Side-chain swaps in a nanobody against exosortase

This site on a bacterial exosortase mixes greasy and charged side chains across helices and loops. A binder has to cover the nonpolar surface while giving polar groups a partner or leaving them in water.

Target sequence: MSPERPVQQHDLSEFSTFFKASQAICHQEKHKVFQLRHKVYCEELRFEPCQPSGLEQDAFDTRALHCSLAEAHSGEIAGTVRLIHCEQEQEPAPLPIEQYFAGRFTAPHLMPQCFPRQHVCEISRLAVAAKFRRRLKDATAKDLPALNSISQPFNRFIAIGLYLMATALCLEKGYYHGFVSIEPSLARILQRIGINFTLIGEIIEFNGKRAPYYLDGRQVIANLQPEYRQLMQTLSLQLLTVPEQAIITKQLNDDADVQWASA

Starting nanobody: QVQLVESGGGVVQPGRSLRLSCAASGFSIEFYPMGWYRQAPGKQRELVASILGLLGAINYADSVKGRFTISRDNSKNTMYLQMNSLKPEDTAVYYCAKGELIEPRDWRYYWGQGTQVTVSS

Co-folded model of the target and the binder:
Amino acid sequence: MSPERPVQQHDLSEFSTFFKASQAICHQEKHKVFQLRHKVYCEELRFEPCQPSGLEQDAFDTRALHCSLAEAHSGEIAGTVRLIHCEQEQEPAPLPIEQYFAGRFTAPHLMPQCFPRQHVCEISRLAVAAKFRRRLKDATAKDLPALNSISQPFNRFIAIGLYLMATALCLEKGYYHGFVSIEPSLARILQRIGINFTLIGEIIEFNGKRAPYYLDGRQVIANLQPEYRQLMQTLSLQLLTVPEQAIITKQLNDDADVQWASA
Amino acid sequence: QVQLVESGGGVVQPGRSLRLSCAASGFSIEFYPMGWYRQAPGKQRELVASILGLLGAINYADSVKGRFTISRDNSKNTMYLQMNSLKPEDTAVYYCAKGELIEPRDWRYYWGQGTQVTVSS
């Protein structure tokens, strides 16, 4: 009998037992998201200036959906990612990728401007808390409780989970045409599991090396490796909480308006 | 133009089975969250089972897990609910629903007319 089996044979389906997906909707939930972004983007990476508030935000947050993963046993935010949409009734609101890569697109049929704005989104502001990124050999004494937790073997999947749940939310909102500005090394990692990015412009130096990519979210479902497709489905059920009860009021003579009661 | 027509309800004894169908028209069920809700007299309409659109992720109310199975046939644009081991507390009008996510945690539903399921000895 082999003395030990490799630790990396953990079933990926167990990830959702240790990390819980949700949307940050209320002020208190978003505050935790913006604090994490500040710690990562302002304090650690120095990509953005530090703020006295301790919060990292920008104008795009007003039309963004925020996804987060929290460690189940502690409730601590482990990571977050932002989904920027273009659902405006007037002039199309630009996406960050349209501003940062103006004049640098090389795939004219896959630019954001080529698609109906109600079907377009940008995924940005991925942040993973430092304690969930550290390896045991690099840990200090204050890191040891997090590194000794039963969730530690799954920490390396947090970024993948964040992208999967953002893609799931995009699909359920009808945002089939996704855009990202990410490091090419991260794009290659995601491509290995079946998230097939198309490079659509020049690589630039902006908060590190960044490249613009297009993603057809509808193709992700078909191309994901089975264990990651199952993970995406599980996280989407957590993220897209279907209310247990529906309230039907007499003011619903408008065919389309049935309100839900949140539990 | 959205229409949902439920069928398959009836009166059955405890422990028996029924299969509900929801024929949809005016949209493709593959792309939208769909669900079964039920409403007993004097109670709120409650979730029984749901299936997400392209993702196909399935959720069940705790009271029906292991007994009920939601499924769909996209080529027939029809959703099903297989109800096994029926209990008197399953007695309700069962509604097919097409969902639309309007806001985070805020869903808009289009409803069928409902089909009665009665479980009594």

Every structure and effect on binding here comes from computation, not experiment. Numbering runs sequentially along each chain, without an antibody scheme. Each round tests a swap against the reference, the best design so far.

Does Y109F, in CDR3, weaken the interaction with the target? No, the predicted interaction tightens, and this variant becomes the reference. Without its hydroxyl, the ring leaves target Trp260 for Val242 and Pro243. That nonpolar patch plausibly suits phenylalanine, although other contacts also change.

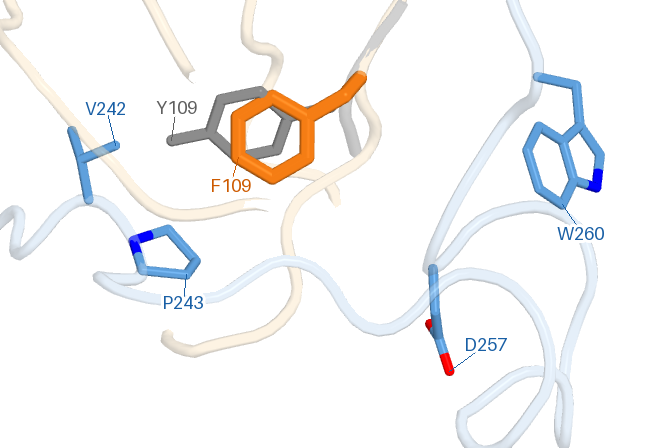
Y109F near target Val242, Pro243 and Trp260, with the old side chain gray, the new one orange and target residues blue. These views use one predicted model apiece and draw its polar contacts as dashes; the discussion ignores those that don't recur across predictions.

What would you expect A57L, in CDR2, to do to binding? Probably weaken it greatly. The binder's Ala57 sits against target Gln233 and Leu237, while the leucine variant yields no reliable model of the complex. Crowding is a reasonable guess, but there are no new contacts to check.

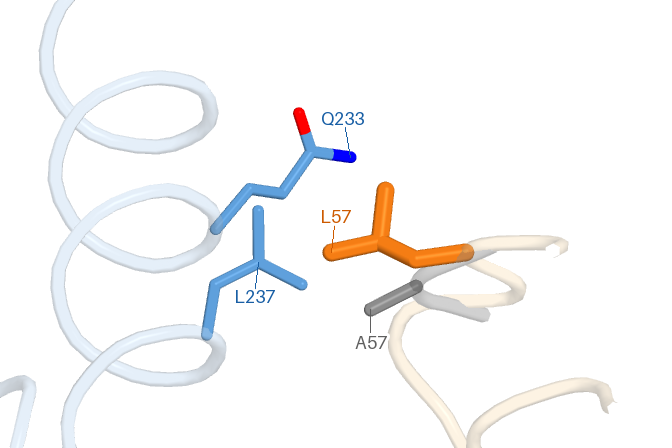
A57L with target Gln233 and Leu237.

Is the CDR3 variant L101F better, worse or tied? Tied, by prediction, so the reference stands. Leucine touches target Glu172, whereas phenylalanine reaches Lys173 and Leu240, apparently an even trade.

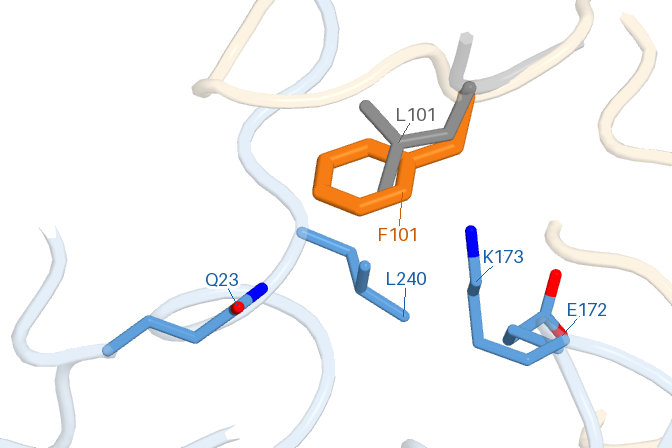
L101F with target Glu172, Lys173 and Leu240.

Is binding preserved, improved or reduced by R108L, in CDR3? Modelled binding is preserved, and the swap is set aside. Arginine only grazes target Asp257 and Gln259. Leucine settles against target Val258 and Trp260, but contacts with Glu172 disappear elsewhere, perhaps cancelling the gain.

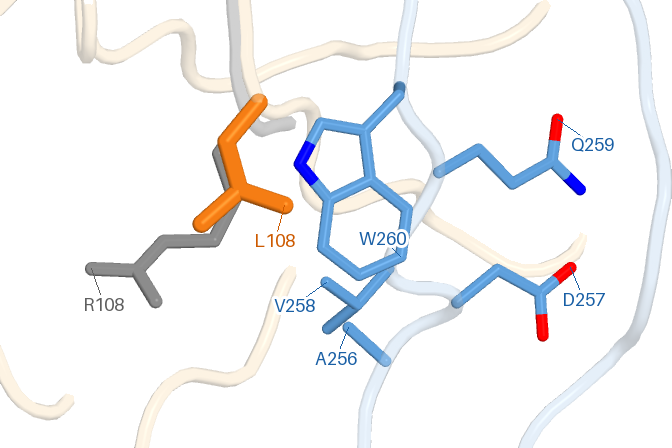
R108L with target Asp257, Val258, Gln259 and Trp260.

Does the Y110F variant bind more tightly or more loosely than the reference? Neither; it is predicted to bind about as well, and tyrosine stays. This CDR3 ring skims target Gln259 before the swap and Asp254 and Asp257 afterward, so its hydroxyl seems to matter little.

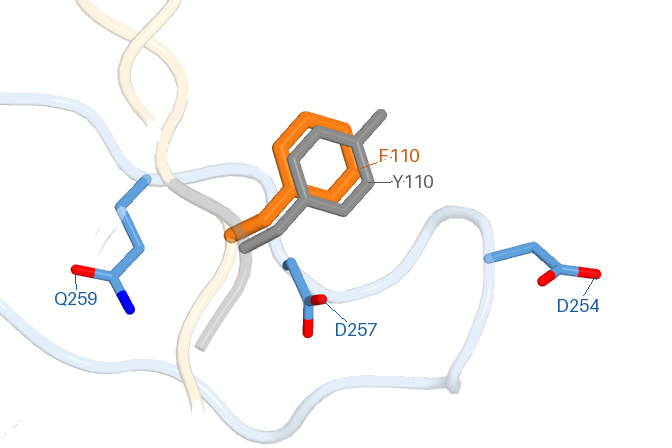
Y110F with target Asp254, Asp257 and Gln259.

Does L52R, in CDR2, weaken the interaction? Yes, the computed interaction weakens. Leucine lies against target Ser236, Leu237 and Leu240. Arginine still touches Leu240, hydrogen-bonds to its backbone and forms a salt bridge with target Glu172, but leaves Ser236 and Leu237. The polar bonds apparently fail to repay the lost fit against that helix.

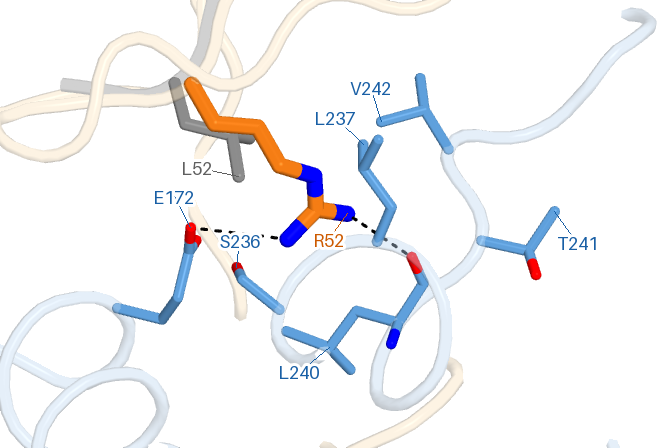
L52R with target Glu172, Ser236, Leu237 and Leu240.

What, if anything, should P104G in CDR3 do to binding? Probably strengthen it, so the swap joins Y109F in the reference. Proline rests on target Ile25, while glycine only brushes Gln23 and Ile25, and the binder's Trp107 gains contact with target Leu240. Removing proline's ring may let the loop settle more comfortably.

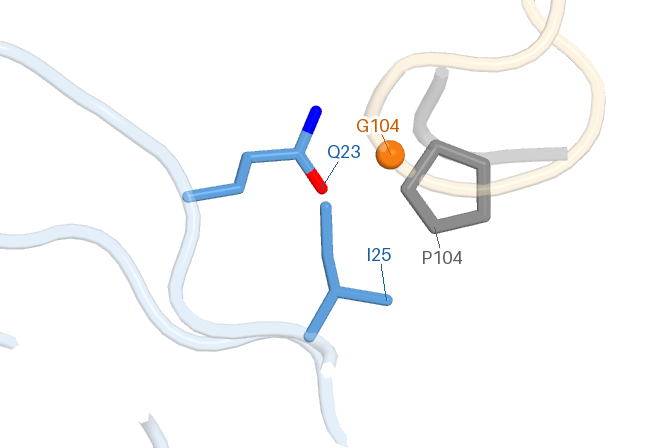
P104G with target Gln23 and Ile25.

Which tag fits P33R, in CDR1: better, worse or tie? Better, by prediction, and it is carried forward. Proline's contact with target Glu172 gives way to a salt bridge from arginine to target Glu244. The nanobody also shifts, its framework Tyr37 now hydrogen-bonding to Glu244 and its Gln44 meeting target Gln245. Charge pairing likely helps, perhaps together with the new seating.

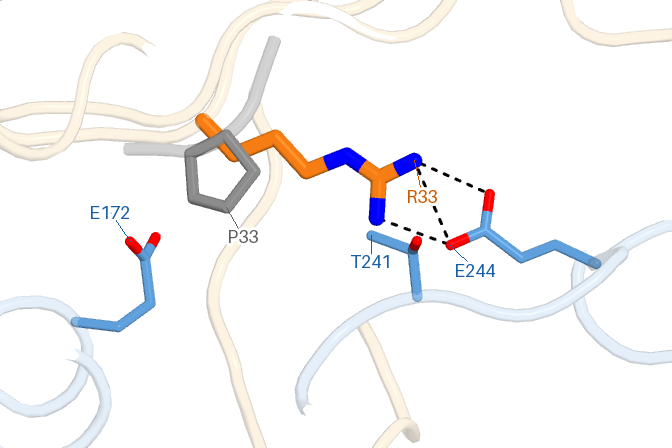
P33R with target Glu172, Thr241 and Glu244.

Following R33Y, is binding preserved, improved or reduced? Predicted binding is reduced, so arginine stays. Tyrosine leans on target Val242 but cannot form the salt bridge with Glu244. The binder shifts again and its Tyr37 loses the hydrogen bond to that glutamate, suggesting that the positive charge helps hold this arrangement.

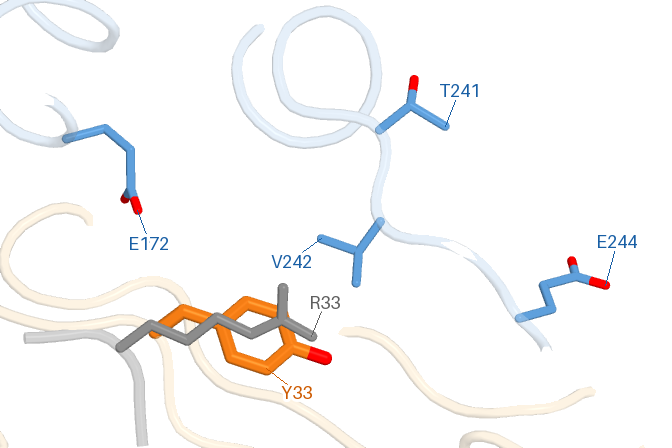
R33Y with target Val242 and Glu244.

Would F31L, in CDR1, make binding tighter or looser? Neither; the computed result is about level, and the reference is unchanged. Both side chains make only glancing contact with target Tyr176, so little seems to be at stake in this round.

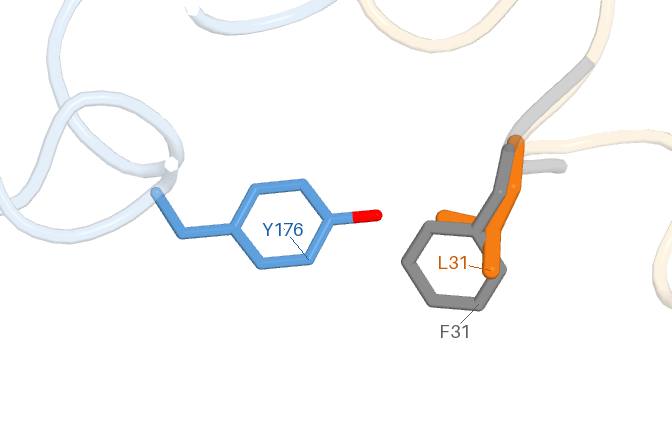
F31L with target Tyr176.

Does L52Y weaken the interaction? Yes, it weakens the modelled interaction. Tyrosine keeps leucine's contact with target Leu237 and adds Glu172 and Leu240, but loses Ser236. A broad ring with a polar tip may fit this helix less well than a compact aliphatic group.

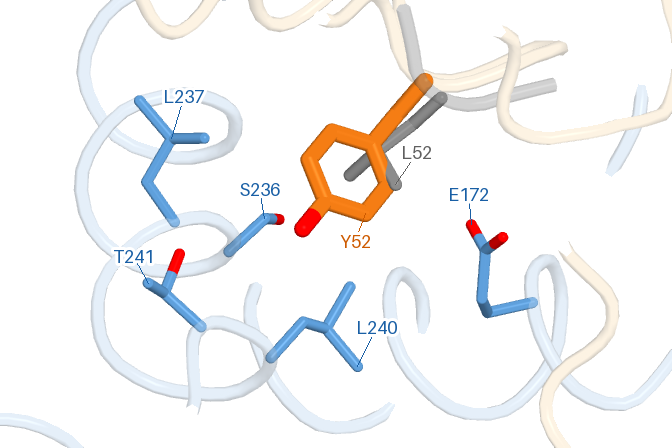
L52Y with target Glu172, Ser236, Leu237 and Leu240.

What would you expect R33K to do to binding strength? Probably nothing, and the reference keeps arginine. Lysine also forms the salt bridge with target Glu244, supporting the inference that charge matters more here than exact shape.

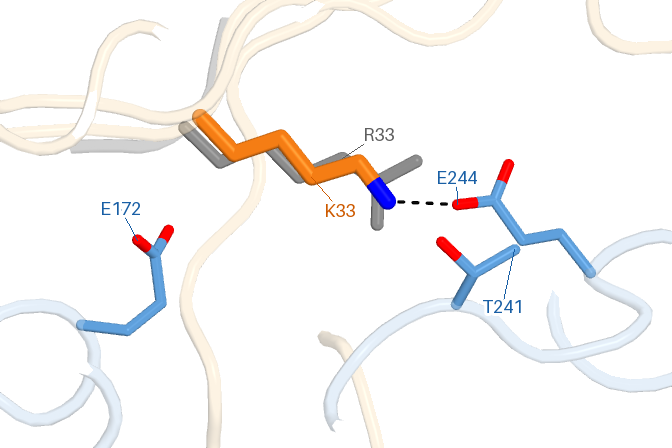
R33K with target Glu172, Thr241 and Glu244.

Does L101I rate as better, worse or a tie? Far worse, by prediction. In the current reference, leucine touches target Glu172 and Lys173. Isoleucine keeps only Glu172, and the binder's Gly104 loses its backbone hydrogen bond to target Gln23. Since phenylalanine is tolerated in an earlier round, the trouble may be isoleucine's branch next to the backbone, which could distort CDR3.

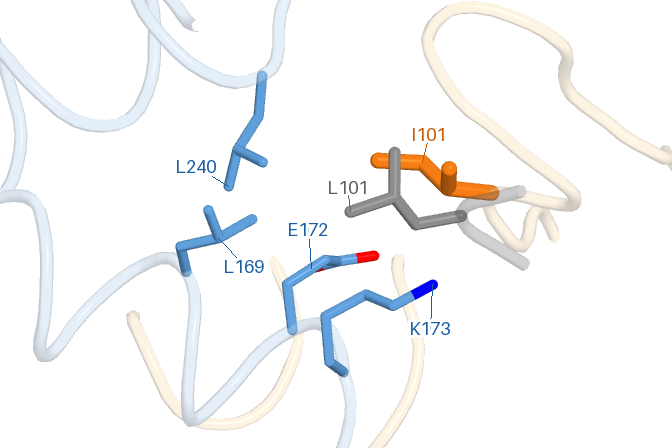
L101I with target Glu172 and Lys173.

Is binding preserved, improved or reduced after W107F, in CDR3? It is predicted to be sharply reduced. Tryptophan lies against target Glu172 and hydrogen-bonds to the backbone of target Leu240, while its own backbone bonds to target Gln251. Phenylalanine trades all this for contact with target Val242, probably because it is smaller and lacks the ring NH donor.

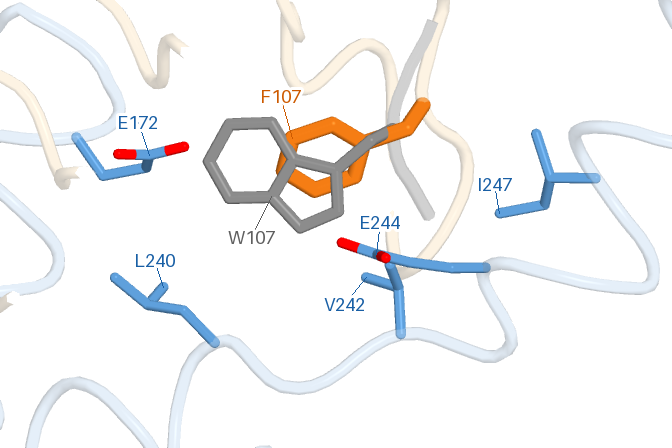
W107F with target Glu172, Leu240 and Val242.

Does the CDR2 variant L54F bind more tightly or more loosely than the reference? Much more loosely, according to the prediction. Phenylalanine retains leucine's contact with target Tyr176 and adds Leu171 and Arg218, so the local contacts do not explain the drop. Farther away, the binder's Arg105 moves off target Leu240 and Val242, which may signal a wider disturbance.

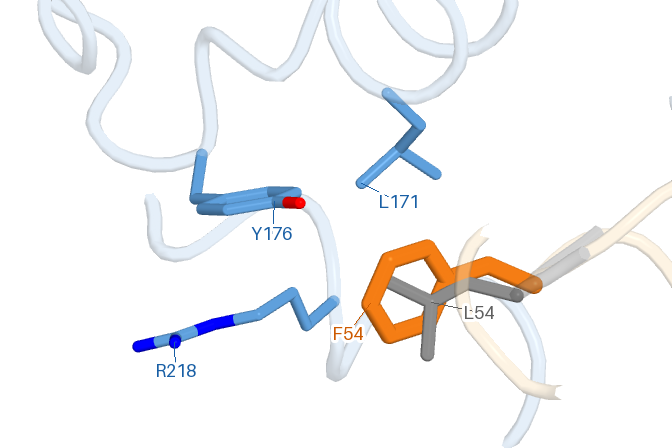
L54F with target Leu171, Tyr176 and Arg218.

Does L52G weaken the interaction? Yes, the computed interaction weakens greatly. Glycine gives up target Ser236 and Leu237 and hardly reaches Glu172, while the binder's Arg33 and Tyr37 lose their bonds to target Glu244. Leucine may therefore both cover the helix and brace the neighboring polar contacts.

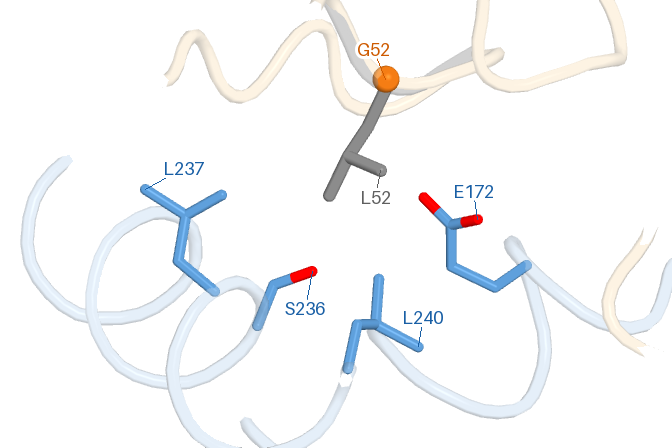
L52G with target Glu172, Ser236 and Leu237.

The best design overall is P33R+P104G+Y109F, which has a confidently modelled interface and is predicted to bind far better than the start.

Its sequence: QVQLVESGGGVVQPGRSLRLSCAASGFSIEFYRMGWYRQAPGKQRELVASILGLLGAINYADSVKGRFTISRDNSKNTMYLQMNSLKPEDTAVYYCAKGELIEGRDWRFYWGQGTQVTVSS

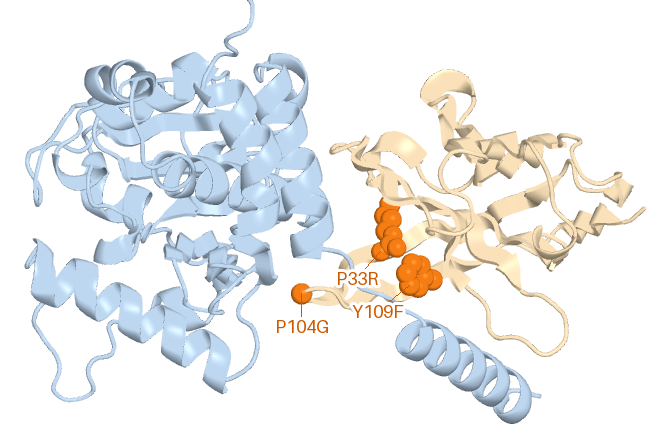
The final complex, with the target pale blue, the binder pale orange and side chains that differ from the start as orange spheres.

Against this target, the predictions favor arginine or lysine at binder position 33, pairing with target Glu244 alongside the binder's Tyr37. In CDR2 they favor leucines at 52 and 54 and a small alanine at 57, with 52 and 57 resting on the helix around target Leu237. In CDR3 they favor a nonpolar residue at 101 with no branch next to the backbone, flexible glycine at 104, tryptophan with its hydrogen bond donor at 107, and phenylalanine at 109, which ends up against target Glu244 and Ile248.

Binder positions 31, 108 and 110 tolerate the swaps tried. The predictions argue against extra bulk at 54 or 57, tyrosine at 33, isoleucine at 101, phenylalanine at 107, and arginine, tyrosine or glycine at 52. Several of these add contacts, so touching more of the target is no assurance of better predicted binding.